# Mutations in a minibinder against a phytanoyl-CoA dioxygenase family protein

The binder covers a surface of short helices, loops and an exposed strand on a phytanoyl-CoA dioxygenase family protein from Cyanophyceae. All structures and binding outcomes here are computed, and none comes from an assay.

Target sequence: MVSKPIELTEEHITRFQEDGFVVIENLLDKELVARIVDRVEPLFSGDFETGVYPDEWHWTPNLGLPNAARQMSGVWKSDSTLASVILSSGIGWISAMLGNWSGTRLLLDSLWMKPYGATETTLHQDSMYCTYHAPEDIVVSWIALSDAIAGAGTIEYVRGSHKWPLSGAVSEFHAPSKSYHWEMEQAAKRAGINDPEVVELELPAGSCAFHHGHMWHGSGKNLLPDKIRRSLVIATVPSQAKFKSAGAYVPNGFTAGRYKRYGDNTMDEDFFPIMWTQDGYRTPFLAEYCEDALAQPQTLVSY

Starting binder, 78 residues: MKLTELDDGTVRVGDDTYKILHRREEKDYQYGNVLVLEVEAPDPPFSKSRYGSVTFFVKDEDGQIYKLFLLPKREDEQ

Backbone model:
């Protein structure tokens, strides 16, 4: 069966530049989404197909609260089905086109599950947590693994907020004591924005939203009793990115604290694979490690 | 999977045993006060590389919640 090309339009690029995010609906077909979803519960139960642990495994069945958000990062190391999307050349290409890069390197991934009652994630800019690499550019993809529905804790974007000055890290990332919009609202005031436009995305499963690293975003509480929101987050950087020298970042559990060797600024391809480049380079071990789930021909389409 | 601290400065988690390098307390937004153990992992498969770390949560038989930082063995130059 021949898959259609992955298409990116000039309008998609314009929307990303103007709004700080853009949606590509149905990027993953339904069969692929179903295969990914079938891996979610085994992964949170500790069934790591490859025998390799993820970077972070925050929720487990016998310890995690039933209504807590579930989060796992570095999942590509644990499961080849998840890896086939996370490390796909298609995600790499789209990220490079939106970020204006000659190639794309994986920074990190994060698998999310928000059951009914799962709490807010404070609106924030991803780049405030990703200052340990140069260039500091990031493009983040958010993949709906279930229908993203208003009121179910779907992703919220503040349109155009990627153009505001970069603010510092938020004080309470999860379940904040203040409004989960409060720090964004302070940043809007500093930028001279009186009425920031918050967009709560509604997307069918398999759709992907790409956002700029400076985009203010977060999610509300899941208020819908019969809905569980599942999503996969993939953060990417330019292929030439390197770690900054030691002491130029905060090593409190972030990626640099895990993977940067002392005295060596290399972002090792064993942990930060190159997904796509204009010259056709892709980290060699990926060919044996997993399928390329989005390997279709890539086409930039004029209006 | 449960954690048991042993008298020899190690901790057992499931079938694995780790050398304790450092301990501290943290507040976790979900679990409240947790004991953090930085431990040296004996060998893969916890990480793809000897210098990547892994973080996960377990509890002991008394219900105390631990946050484990599994640190790979480092290539020491000494």
């Amino acid at each position: 069966m021949v898959s259609k090309p992955i298409e990116l339009t000039e309008e998609h690029i314009t929307r990303f530049q103007e709004d700080g995010f853009v949606v590509i609906e149905n990027l993953l077909d339904k069969e692929l989404v179903a295969r990914i979803v079938d891996r979610v519960e085994p992964l949170f139960s500790g069934d790591f197909e490859t025998g390799v642990y993820p970077d972070e495994w925050h929720w487990t069945p016998n310890l995690g609260l039933p209504n807590a958000a579930r989060q796992m990062s570095g999942v590509w190391k644990s499961d080849s089905t998840l890896a086939s999307v996370i490390l796909s050349s298609g995600i790499g290409w789209i990220s490079a086109m939106l970020g204006n890069w000659s190639g794309t390197r994986l920074l990190l991934d994060s698998l999310w599950m928000k059951p009914y009652g799962a709490t807010e994630t404070t609106l924030h800019q991803d780049s405030m947590y990703c200052t340990y690499h140069a260039p500091e550019d990031i493009v983040v993809s958010w993949i709906a693994l279930s229908d993203a529905i208003a009121g179910a804790g779907t992703i919220e974007y503040v349109r155009g907020s990627h153009k505001w000055p970069l603010s510092g890290a938020v004080s309470e990332f999860h379940a904040p004591s203040k409004s989960y919009h409060w720090e964004m609202e302070q940043a809007a005031k500093r930028a001279g924005i009186n009425d920031p436009e918050v967009v709560e995305l509604e997307l069918p499963a398999g759709s992907c939203a790409f956002h700029h690293g400076h985009m203010w975003h977060g999610s509300g509480k899941n208020l819908l009793p019969d809905k569980i929101r599942r999503s996969l987050v993939i953060a990417t950087v330019p292929s030439q990115a390197k770690f900054k020298s030691a002491g130029a970042y905060v090593p409190n559990g972030f990626t640099a604290g895990r993977y940067k060797r002392y005295g060596d600024n290399t972002m090792d391809e064993d942990f930060f694979p190159i997904m796509w480049t204009q010259d056709g380079y892709r980290t060699p071990f990926l060919a044996e490690y997993c399928e390329d789930a989005l390997a279709q021909p890539q086409t930039l389409v004029s209006y | 999977m449960k954690l048991t601290e042993l008298d020899d400065g190690t901790v057992r988690v499931g079938d694995d045993t780790y050398k304790i390098l450092h301990r501290r307390e943290e507040k976790d937004y979900q679990y409240g006060n947790v004991l953090v153990l930085e431990v040296e992992a004996p060998d893969p498969p916890f990480s793809k590389s000897r210098y990547g770390s892994v973080t996960f949560f377990v509890k002991d038989e008394d219900g105390q919640i631990y946050k484990l930082f599994l640190l790979p063995k480092r290539e020491d130059e000494q």

Binder T55 pairs through its backbone with target D55 and W57, while flanking binder loops reach target H58, L63, R258 and F271. Every mutation is in the binder, and each variant is built on and compared with the reference, the best design so far.

## F to I at position 56

In this variant, predicted recognition of the target is improved over the starting design. The branched isoleucine lies against target Y53 and W57, as the ring did. Binder F57 gains a backbone hydrogen bond with target W57, and binder Q30 and Y31 reach target A69 and L65, although binder Y51 leaves target F271. The smaller side chain may let the strands pair more closely. This variant becomes the reference.

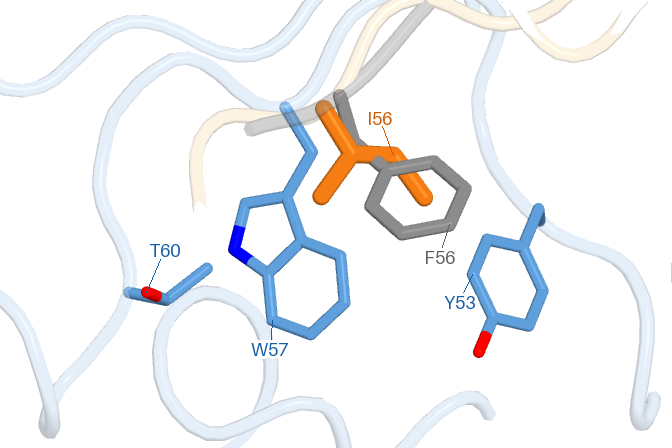
F to I at position 56 beside target Y53, W57 and T60, with the old side chain gray, the new one orange and target residues blue. Each close-up shows one of several predicted models, with close polar atoms joined by dashes; the text counts only contacts that most of the models share.

## P to L at position 44, K to R at 48, Y to F at 51 and F to Y at 57

Together, these mutations strengthen predicted binding. Binder L44 meets target Y53, where proline had no stable partner. Binder R48 trades lysine's contact with target V52 for a salt bridge to D270 and packing against F285. Binder F51 extends from target R261 to Y259, K260 and F271, while binder Y57 keeps the strand pairing but loses a backbone hydrogen bond to target T60. Credit cannot be divided from this variant alone, and all four mutations are carried forward.

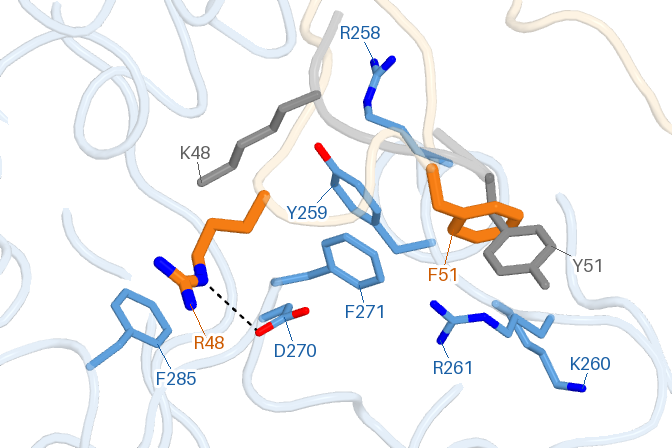
Y to F at position 51 and K to R at 48, with target R258 to R261, D270, F271 and F285.

## P to K at position 45 and F to Y at 51

This variant, set against the reference, is a weaker predicted binder. Binder P45 rests on target V52 and shares a backbone hydrogen bond with Y53, whereas lysine only grazes V52. Binder Y51 gains a hydrogen bond to target D268 but loses K260. Proline's rigidity may help hold the loop, though either mutation could be responsible.

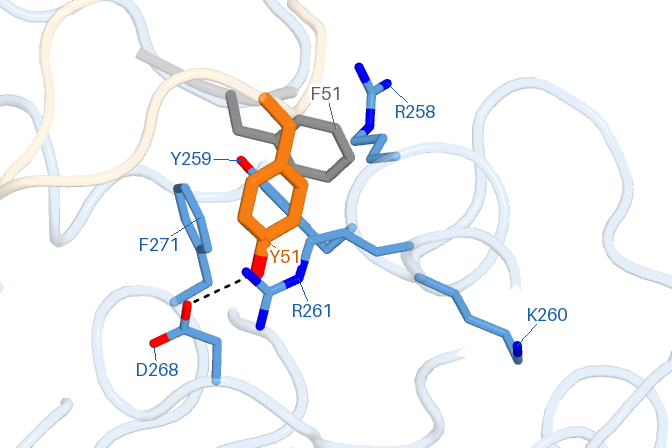
F to Y at position 51, with target R258 to R261, D268 and F271.

## Y to M at position 29, F to Y at 46, R to E at 48 and S to A at 49

For this variant, binding probably deteriorates sharply, and no reliable complex is predicted. In the reference, binder Y29 lies against target H174, the F46 backbone bonds to target K77, and S49 makes only glancing contacts. Glutamate replacing R48 could repel target D270, but its effect is not isolated.

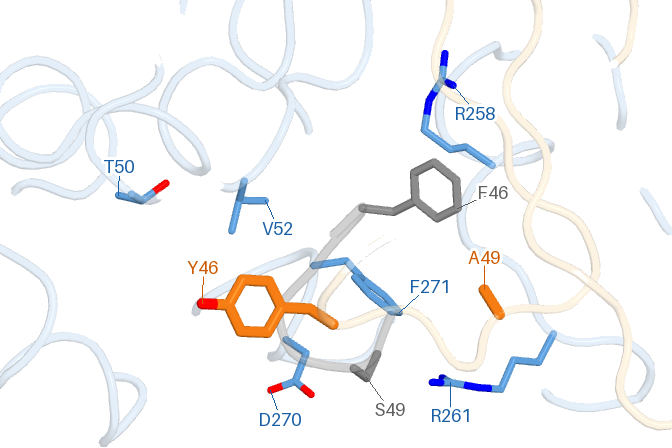
F to Y at position 46 and S to A at 49, overlaid on the earlier pose with target T50, V52, R258, R261, D270 and F271.

## Y to F at position 29 and V to E at 54

Predicted recognition is far poorer than in the reference, with no dependable pose. Binder position 29 loses only a hydroxyl, while position 54 acquires a charge where valine packs against target Y53. Burying that charge may be costly, although the mutations cannot be separated.

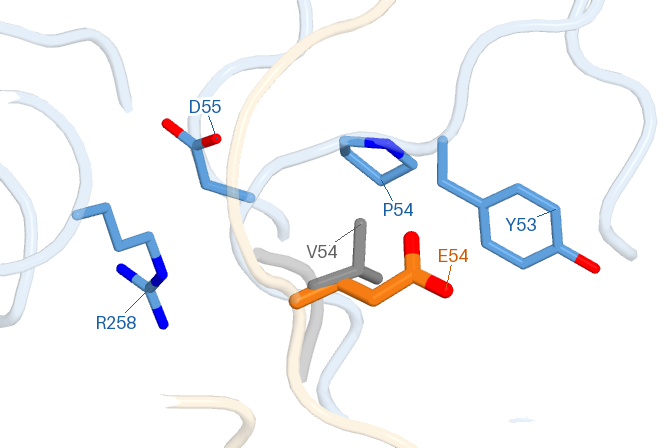
V to E at position 54, with target Y53, P54, D55 and R258.

## R to K at position 48

This mutation weakens predicted binding. Lysine loses the salt bridge to target D270 and only brushes F285. Positive charge alone appears insufficient: arginine's longer reach and flat guanidinium group probably let it engage both the acid and the ring.

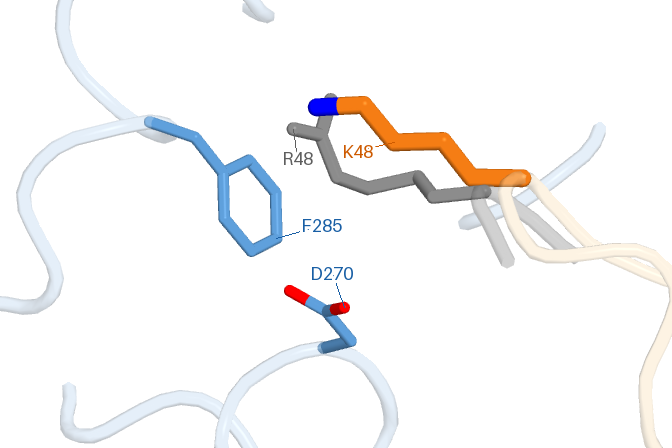
R to K at position 48, with target D270 and F285.

## L to F at position 44, P to Q at 45, S to N at 53 and V to F at 54

This variant is a much weaker predicted binder and cannot be placed reliably. In the reference, binder L44, P45 and V54 all contact target Y53, and binder S53 hydrogen-bonds to target R258. Larger side chains may crowd this region, but no single cause is identifiable.

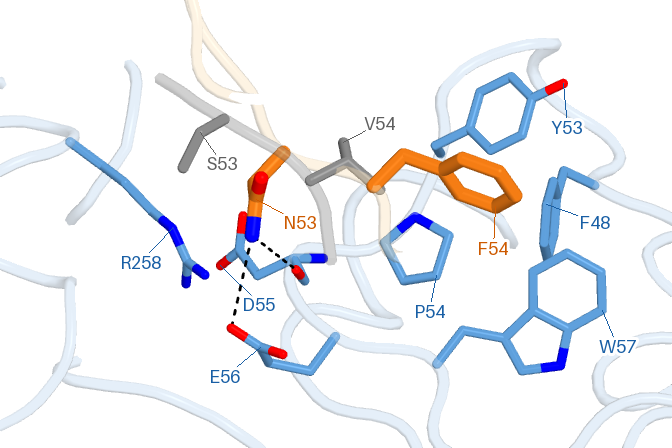
S to N at position 53 and V to F at 54, with target F48, Y53 to W57 and R258.

## Y to M at position 29 and V to F at 54

Binding probably deteriorates greatly for this variant. Binder M29 loses tyrosine's contact with target H174. Binder F54 still meets target Y53, but the pose shifts, and binder Q30 and Y31 leave target A68 and L65. Either the lost ring at 29 or the added bulk at 54 could be responsible.

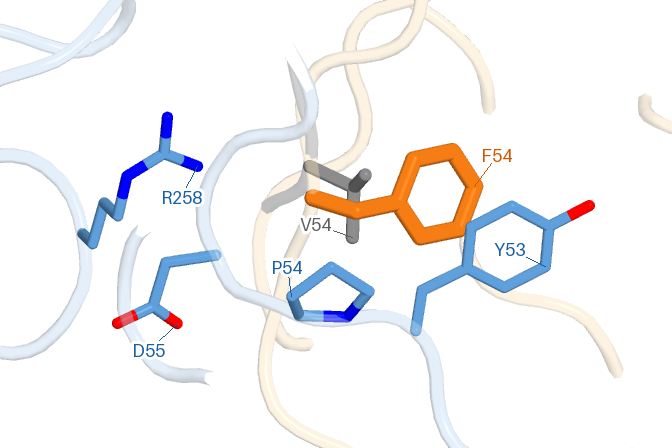
V to F at position 54, with target Y53, P54, D55 and R258.

## K to E at position 59

Predicted recognition is far poorer than in the reference. Binder K59 packs against target L63 and hydrogen-bonds to its backbone. Glutamate keeps the packing but cannot donate a hydrogen bond to a backbone carbonyl, which may explain the decline. Binder M1 and Y31 also lose nearby contacts.

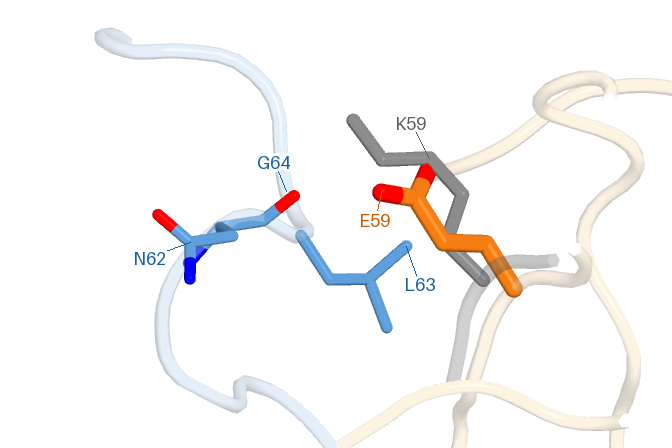
K to E at position 59, with target N62, L63 and G64.

## Y to R at position 29 and F to W at 46

These mutations greatly weaken predicted binding. Binder R29 lies against target Y129 and F173 instead of H174. Binder W46 loses the backbone hydrogen bond to target K77 and scarcely reaches V52. Both loops are disturbed, so neither mutation can be singled out.

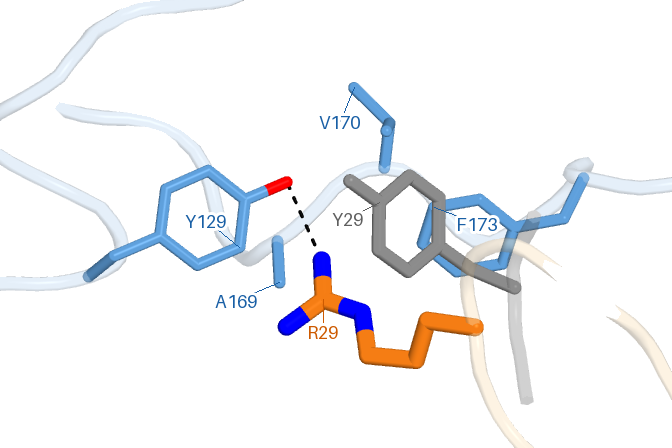
Y to R at position 29, with target Y129, A169, V170 and F173 and the old binder overlaid on the new pose.

## R to D at position 48

This variant is a much weaker predicted binder. Aspartate loses target D270 and F285 and settles against F271, while binder residues 44 to 46 lose their hold on target Y53 and K77. A short acid probably suits the neighborhood of D270 even less than lysine does, unsettling the loop.

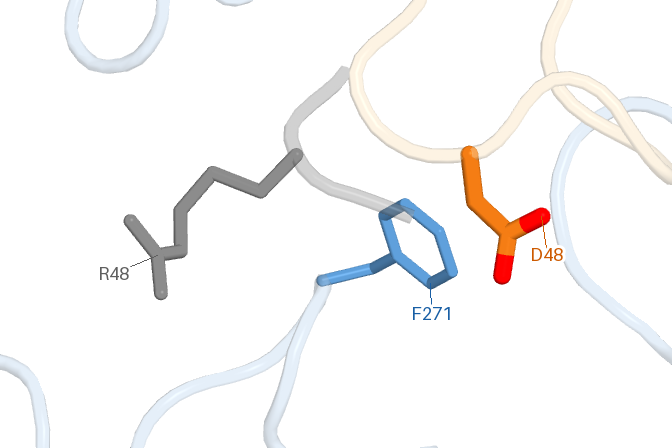
R to D at position 48, with target F271 and the old binder overlaid on the new pose.

## K to N at position 59

Binding probably deteriorates sharply, and no credible pose emerges. Asparagine can donate hydrogen bonds, but it is neutral and perhaps too short to reach the backbone of target L63. With the glutamate result, this suggests a need for lysine's length, its positive amine or both.

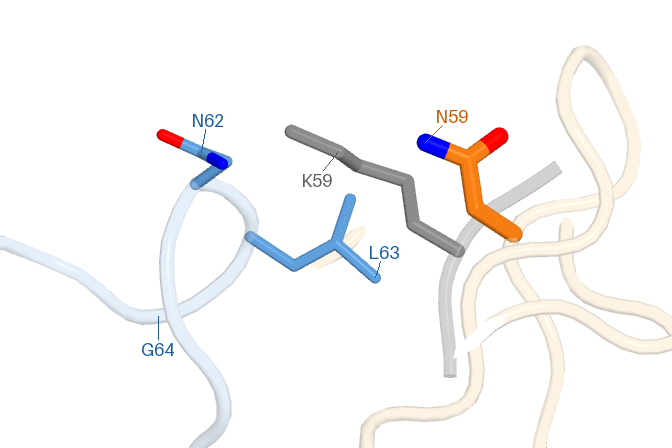
K to N at position 59, with target N62, L63 and G64.

## G to D at position 14 and L to R at 71

Predicted recognition is improved over the reference. Neither position has a lasting target contact before or after mutation. Binder T55 gains a hydrogen bond to target R258, but that bond also occurs in much poorer variants, so the contacts do not explain the gain. Both mutations enter the reference.

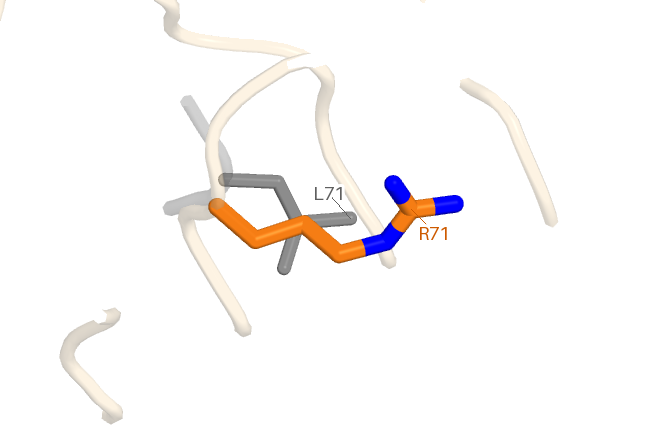
L to R at position 71, with no target residue close enough to be drawn.

## Y to R at position 29, L to H at 44, V to N at 58 and K to R at 59

These mutations greatly weaken predicted binding, leaving no trustworthy pose. They replace the binder's partners for target H174 and Y53, the lightly engaged V58, and the lysine that contacts target N62 and L63. Arginine preserves the charge at 59, but the accompanying mutations obscure whether it is tolerated.

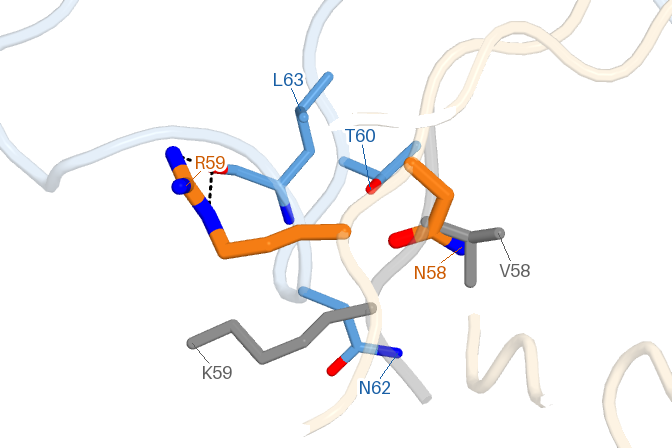
K to R at position 59 and V to N at 58, with target T60, N62 and L63.

## E to D at position 40 and P to F at 72

This variant is a much weaker predicted binder. Binder position 40 remains out of steady contact, while F72 newly meets target Y259 and R261. The pose shifts, and binder Q30, Y31 and L44 lose target A69, L65 and Y53. The new ring may compete with binder F51 for its site, though its effect is not isolated.

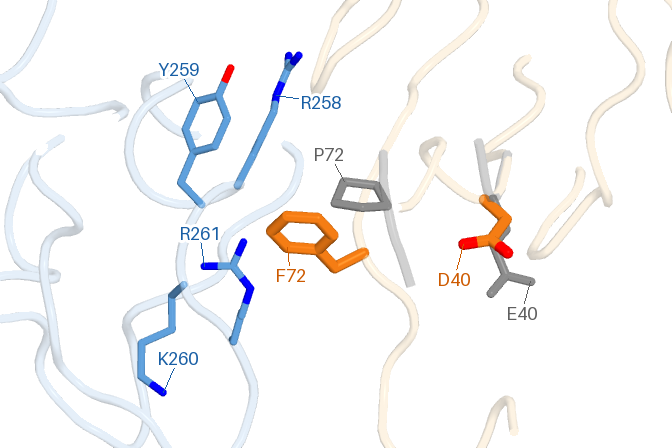
P to F at position 72 and E to D at 40, with target R258 to R261 and the old binder overlaid on the new pose.

## What the predictions favor

The best design carries D14, L44, R48, F51, I56, Y57 and R71. It is predicted to bind far better than the starting design, through a confidently modelled interface.

Final binder: MKLTELDDGTVRVDDDTYKILHRREEKDYQYGNVLVLEVEAPDLPFSRSRFGSVTIYVKDEDGQIYKLFLRPKREDEQ

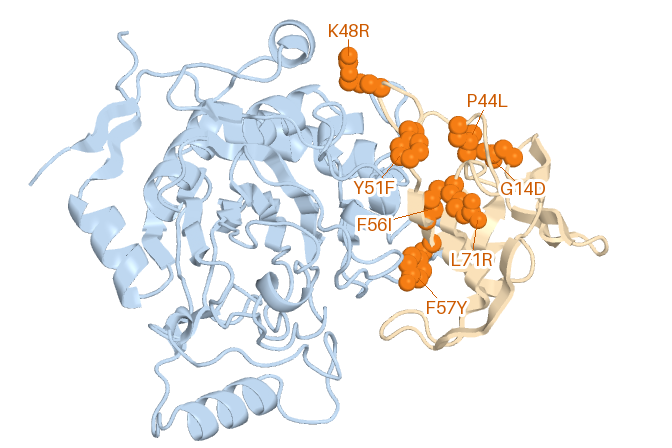
The final complex, with the target pale blue, the binder pale orange and side chains that differ from the start as orange spheres.

The predictions favor backbone pairing of binder T55 and Y57 with the target strand at D55 to W57. Single mutations support isoleucine over phenylalanine at binder position 56 against target W57, arginine at 48 for target D270 and F285, and lysine at 59 for target L63.

Combined mutations give less direct support to compact nonpolar L44, P45 and V54 around target Y53, and to F51 against target Y259, R261 and F271. Binder Y29 against target H174 and S53 bonded to target R258 are also worth keeping, though neither is tested alone. Binder Q30 and Y31, never mutated, hold target H58, L63, L65, A68 and A69.

The predictions disfavor acids at binder positions 48 and 59, lysine at 48 and asparagine at 59. More tentatively, they disfavor bulk or charge at 54, and new contacts that come at the cost of the established pose.